# Side-chain swaps in a nanobody designed against succinate dehydrogenase assembly factor 2

## The starting interface

The target was succinate dehydrogenase assembly factor 2 from Roseobacteraceae, possibly a single domain of it, and the binder was a nanobody (VHH).

Target sequence: MTNVSDNEARLKRARMRSMRRGIKEMDLILVAYCEARLTTMDPATLTQYESLLNENDQDLYQWVSGQAEAPETLQTMVADIRSVALLATGGVGLRG

Starting nanobody: EVQLVESGGGLVQAGGSLRLSCVASGIPSSSIFMAWYRQPPGNERDWVATILGDLTKYADSVKGRFTVSRDNAKNTLYLQMNSLEPEDTATYYCWDYRYEIWGQGTLVTVSS

Folding the sequences together gives this model.
Amino acid sequence: MTNVSDNEARLKRARMRSMRRGIKEMDLILVAYCEARLTTMDPATLTQYESLLNENDQDLYQWVSGQAEAPETLQTMVADIRSVALLATGGVGLRG
Amino acid sequence: EVQLVESGGGLVQAGGSLRLSCVASGIPSSSIFMAWYRQPPGNERDWVATILGDLTKYADSVKGRFTVSRDNAKNTLYLQMNSLEPEDTATYYCWDYRYEIWGQGTLVTVSS
């Protein structure tokens, strides 16, 4: 049984890493993904997300944009990230 | 300095077509995450369409009539507008999610 404080620490770290990328577009896309999915991820999915967050920003950018194919182990998650980003459109990025 | 400049607006008869362009300058490569908005006279800006890489999404009011596309070599975002209606009259703006900037807008007037 995973310690609750360990799980909370993992979630907090994953959220922080999602919002602090080297490319602004990746910040926006991954924050939307966290809002939609993070707290409902099962342990295996969270481990997969942490693996995705370990990848460099240029690779993530190419995968999410469709410029390059993601590794097999991440392809489903990348597709989900892309679909969530589109669902969040219509309000994302409007700042006064 | 990054700038967006929209062009291609004008006066067009209902049922007609226009193609808008949004040229980005001052950047090394095209952004993958951009959108079109429009502001009808006397109203707020409304979302029109978004492009994320090879994926697109449209507001219900323009779906099937408008197509967003991009030419990465020219750093240009396009909005092809077909079957225009008077309700499409607005100043059209492009938005770049990476740089969080607007263009100056291009006016589209659709007459009946």

Residues are numbered sequentially along each chain, not by an antibody scheme. All structures and outcomes here were computed, and experiments might show different effects on binding.

The nanobody began on a largely helical surface. In CDR1, I32 lay against target Y61 and S65, F33 lay against target E25, I29 and T89, and both made backbone hydrogen bonds to E25. In CDR2, T50 met target T89, and L52, L55 and K57 gathered around target L86, while D54 formed a salt bridge with target R82. In CDR3, R98 and E100 paired with target E25 and K24, respectively. From the framework, W47 rested on target G90, and Y37 and W102 on target L94.

Each trial applied one or two swaps to the incumbent, the best design up to that point, and was judged against it.

## Contacts with target E25 and L86

Trial 1 made the swap F33N in CDR1, where the phenylalanine had covered target E25, I29 and T89. The variant came out far behind in the prediction, and its position on the target was uncertain. Asparagine keeps the backbone that bonded to E25, so the likelier loss was the broad nonpolar surface of the ring.

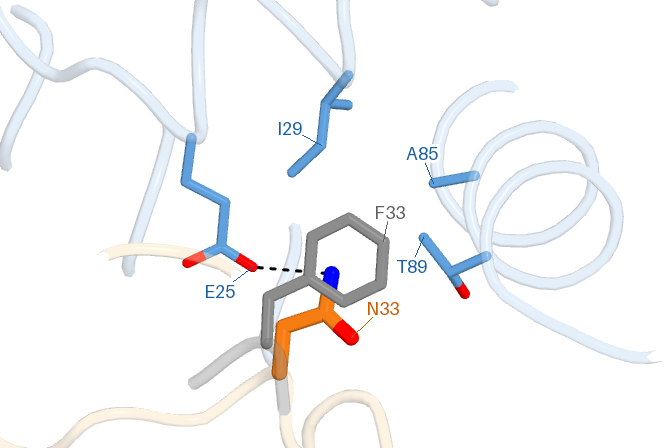
F33N is shown near target E25, I29 and T89, with the old side chain gray, the new one orange and target residues blue. Throughout, dashed lines are the polar contacts of just the one model drawn; some don't hold up in repeat predictions, and the text doesn't count them.

Trial 2 tested L52Y, replacing a CDR2 leucine that sat against target L86. The prediction put it well behind the incumbent, with no reliable docked structure. A rigid ring ending in a hydroxyl may have been too long and too polar for the space beside L86.

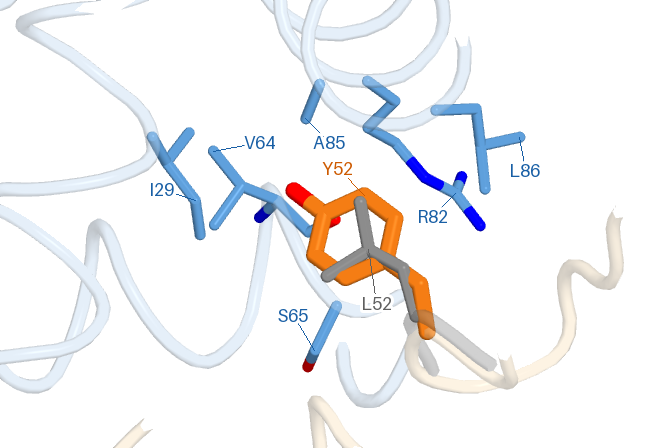
L52Y is shown among target I29, V64, R82 and L86.

In trial 3, R98L removed the CDR3 arginine that both leaned on target E25 and formed a salt bridge with it. This design fell far behind and could not be placed with confidence. Leucine offers no charge to a glutamate, which suggests that the ion pair mattered.

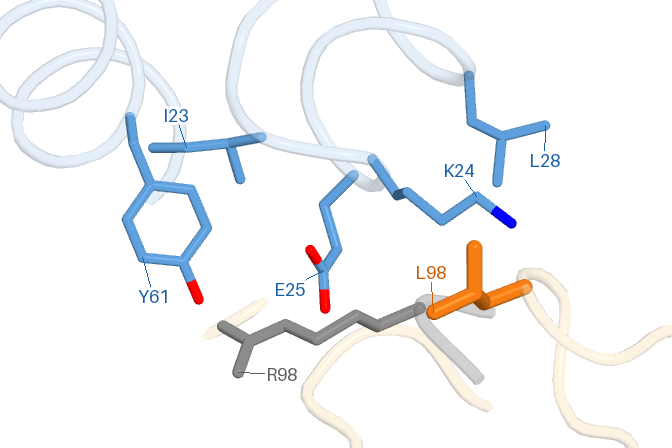
R98L is shown beside target K24, E25 and L28.

## Contacts around target Y61, T89 and K24

Trial 4 combined I32L with Y97P. Binder I32 had rested on target Y61 and S65, whereas Y97 in CDR3 only grazed target K24 and L28. The pair came out behind in the prediction, and the modelled complex was unreliable. Leucine branches differently from isoleucine, and proline both removes a ring and constrains the backbone, so either swap could have been responsible.

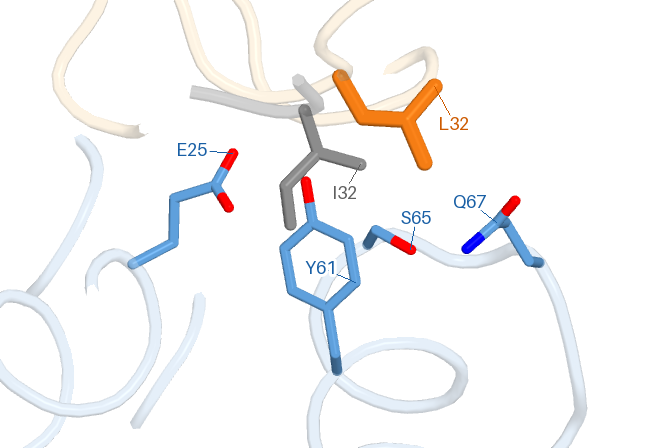
I32L is shown near target E25, Y61 and S65.

Trial 5 changed two CDR2 residues through T50A and L55W. The threonine had touched target T89, and the leucine target R82 and L86. Together the swaps finished behind the incumbent, leaving the binding mode unresolved. Alanine may have left a gap, or tryptophan may have fitted poorly, but the trial could not separate these effects.

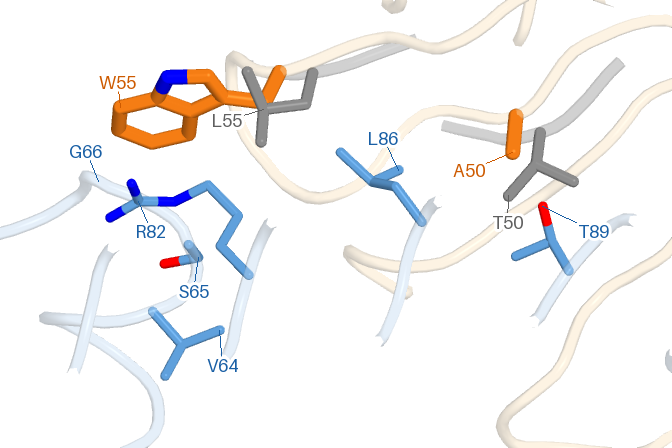
L55W and T50A are shown with target R82, L86 and T89.

The swap in trial 6 was E100I, at the CDR3 glutamate paired with target K24. It came out behind in the prediction, with no dependable placement. The simplest inference was that a hydrocarbon side chain could not replace the charge opposite the lysine.

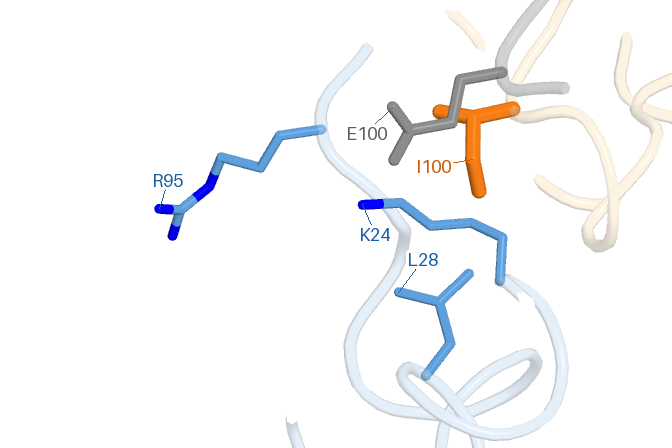
E100I is shown near target K24, L28 and R95.

Trial 7 paired L52T with G53A, altering the leucine against target L86 and an adjacent glycine that brushed target S65. The prediction left this variant far behind and did not settle on a complex. Threonine supplies less nonpolar surface than leucine, while alanine restricts a backbone that glycine leaves flexible. Either or both may have contributed.

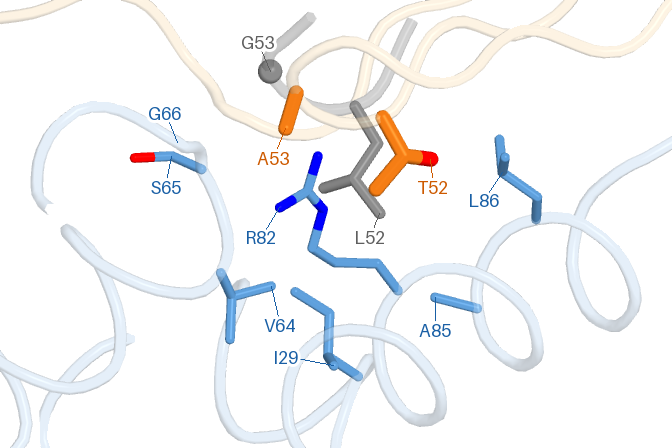
L52T and G53A are shown near target V64, S65 and L86.

Trial 8 made Y97N alone, at the tyrosine that had only light contact with target K24 and L28. The variant ended far behind, and where it would sit was unclear. The old contacts did not explain so large a drop. The ring may have supported CDR3 itself or shielded nearby nonpolar surface.

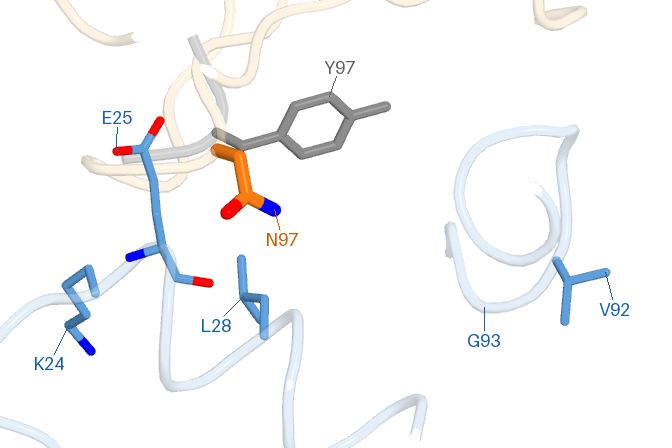
Y97N is shown near target K24, L28 and V92.

## Binder positions 52, 100 and 32

In trial 9, L52I exchanged the leucine on target L86 for its isomer. The two designs came out about level in the prediction, so the incumbent stayed. Isoleucine kept the contact with L86 and also reached target A85. Matching the size and nonpolar character of leucine appeared sufficient to preserve the fit, though the added contact brought no clear gain.

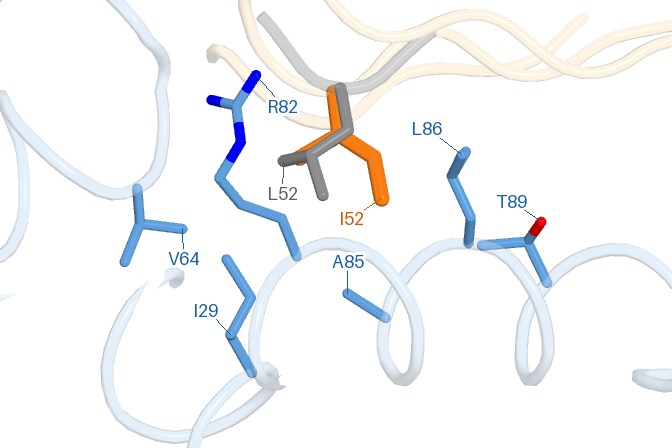
L52I is shown with target I29, A85 and L86.

Trial 10 introduced L52R at the same contact with target L86. Arginine came out far behind, without a credible docked arrangement. Its long, charged side chain was probably ill suited to a nonpolar spot that also lay near the positive charge of target R82.

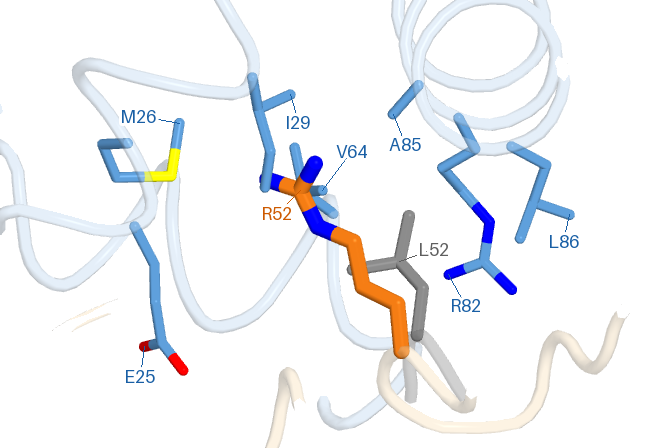
L52R is shown near target I29, R82 and L86, with the variant laid onto the earlier design's pose.

Trial 11 joined L52F to E100R, changing the residues that met target L86 and K24, respectively. The combination trailed the incumbent in the prediction, and its orientation was uncertain. Arginine put a positive charge opposite the lysine, and phenylalanine added bulk at position 52. Both were plausible liabilities, but neither was isolated.

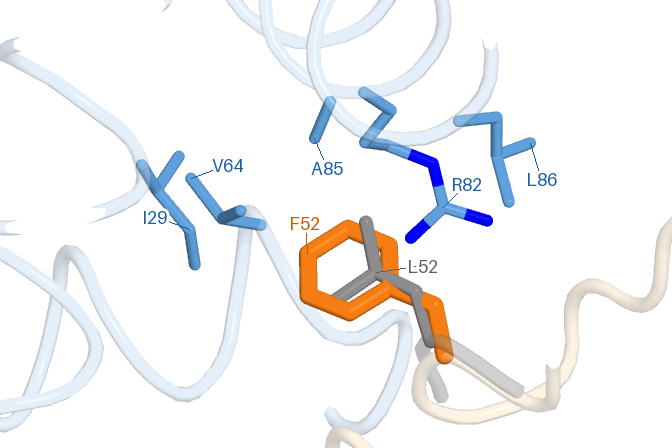
L52F is shown among target I29, V64, A85 and L86.

Trial 12 tested I32S, shrinking the CDR1 side chain that lay on target Y61 and S65. Serine came out behind and gave no trustworthy complex. It could in principle still make the backbone hydrogen bond to target E25, so reduced packing against the Y61 ring was the more likely cause.

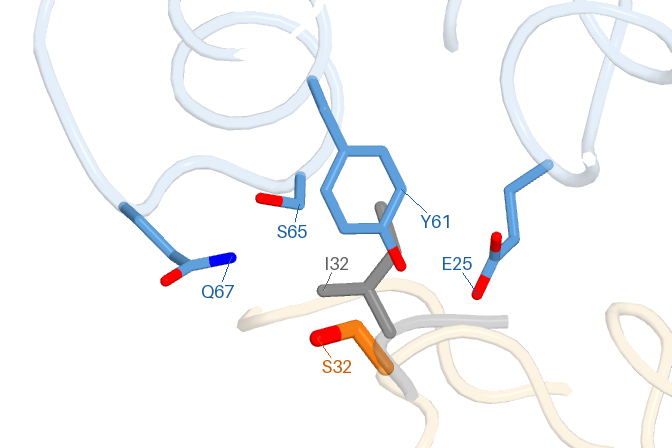
I32S is shown near target Y61, S65 and Q67.

## CDR2 and its neighbors along target R82 to T89

In trial 13, L55G removed the side chain that had rested on target R82 and L86. The variant came out ahead in the prediction and became the incumbent. Glycine made only glancing contact with L86, but elsewhere binder Y97 gained a hydrogen bond to the backbone of target T89. Leucine may have fitted awkwardly, and its removal may have let the nanobody settle differently.

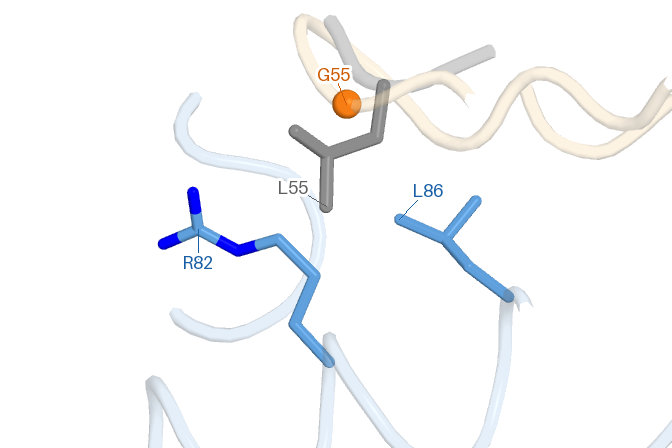
L55G is shown beside target R82 and L86.

Trial 14 applied G55T to the new incumbent, whose glycine scarcely reached target L86. The prediction placed it behind, and glycine was retained. Threonine restored packing on L86, yet the hydrogen bond from binder Y97 to target T89 disappeared. As with leucine, a branched side chain pressing on L86 may have held the nanobody in a less favorable position.

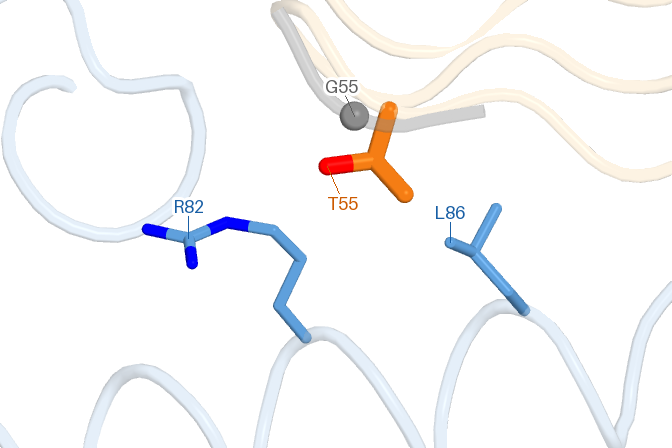
G55T is shown beside target R82 and L86.

Trial 15 combined K57M and Y97F. In the incumbent, K57 lay on target L86 and L87, while Y97 lay on target L28 and T89 and hydrogen-bonded to the T89 backbone. The pair came out ahead in the prediction, and both swaps were carried forward. M57 and F97 kept the same packing partners, although the hydrogen bond was gone. Methionine plausibly suited the two leucines better than a charged lysine did, and phenylalanine preserved the ring that asparagine had lacked. The gain could not be assigned to either swap, but it showed that the hydrogen bond was dispensable in this combination.

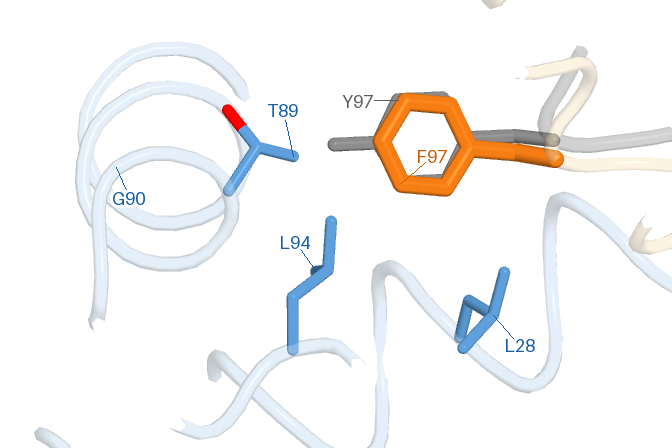
Y97F is shown with target L28, T89, G90 and L94.

Trial 16 made T50Y. By this stage the threonine touched target L86 and T89 and formed a hydrogen bond with T89. Tyrosine came out far behind, and the complex was no longer modelled with confidence. The large ring probably overfilled a close contact and could not put its hydroxyl where that of threonine had been.

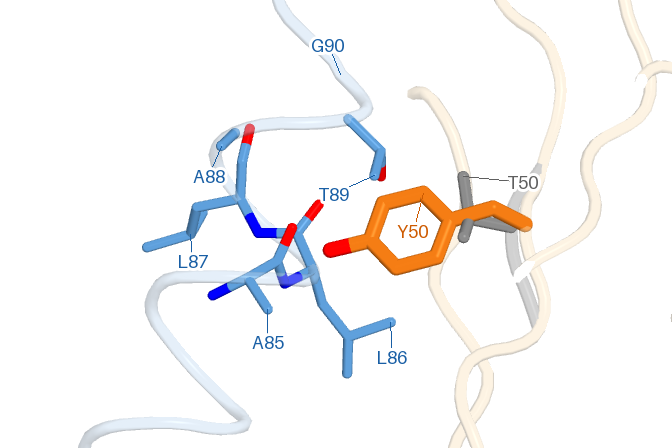
T50Y is shown near target L86, T89 and G90, with the variant laid onto the earlier design's pose.

Trial 17 tested L52Q, at a leucine that now lay against target I29 and S65. The prediction put glutamine far behind and yielded no firm placement. Because it is close to leucine in size, the result suggested that polarity was a problem here, in addition to any limit on bulk.

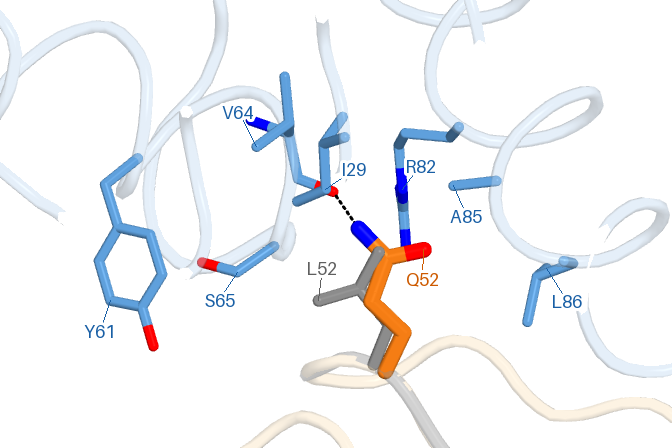
L52Q is shown among target I29, V64, S65 and L86.

In trial 18, G55F placed an aromatic ring where glycine had been just within reach of target L86. This variant came out far ahead in the prediction and replaced the incumbent. F55 packed on target S65, G66 and R82, and neighboring binder D54 gained a hydrogen bond to target Q67. The flat ring apparently found a useful surface away from L86, on which both leucine and threonine had pressed. Tryptophan had been tried only alongside T50A and in the starting design, so that result did not rule out aromatic residues here.

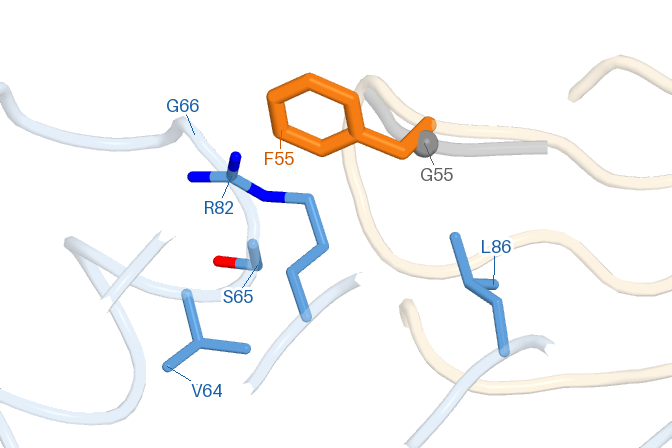
G55F is shown with target S65, G66, R82 and L86.

## The resulting complex

The best design overall was that of trial 18, which carried L55F (by way of glycine), K57M and Y97F. It came out far ahead of the start in the prediction, and its interface was modelled with confidence.

Final nanobody: EVQLVESGGGLVQAGGSLRLSCVASGIPSSSIFMAWYRQPPGNERDWVATILGDFTMYADSVKGRFTVSRDNAKNTLYLQMNSLEPEDTATYYCWDFRYEIWGQGTLVTVSS

Some unchanged residues had new partners. Binder D54 had exchanged its salt bridge with target R82 for hydrogen bonds to target Q67 and the S65 backbone, and binder I32 now lay on target Y61 and Q67.

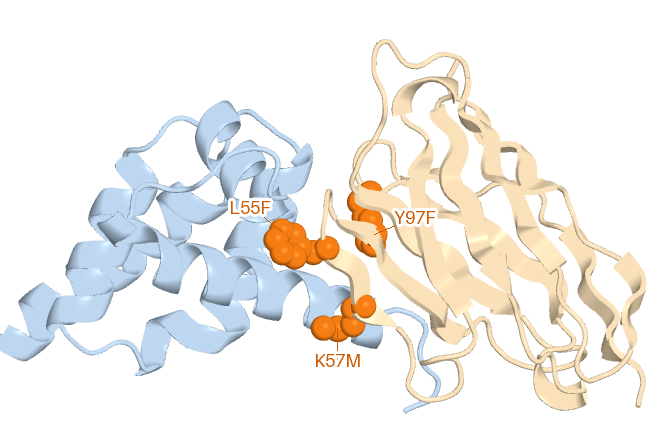
The whole final complex is shown with the target pale blue, the binder pale orange and the side chains that differ from the start as orange spheres.

## What the target favors in a binder

The predictions favored nonpolar cover for the surface formed by target L28, I29, L86, L87 and T89. This came from aromatic rings at binder positions 33 and 97, with methionine at 57, although M57 and F97 were supported only as a pair. Position 52 favored a medium aliphatic residue, leucine or isoleucine. Position 50 favored the compact, hydrogen-bonding threonine over tyrosine, and position 32 favored isoleucine over serine against target Y61. At position 55, phenylalanine reaching target S65, G66 and R82 was the best residue tried. The charged patch favored complementary partners, with binder R98 opposite target E25 and binder E100 opposite target K24.

The predictions argued against small polar replacements at binder positions 32, 33 and 97, polar, charged or bulky residues at 52, a large ring at 50, and loss of either CDR3 salt bridge. They also disfavored leucine or threonine at 55 pressing on target L86, where even glycine came out ahead.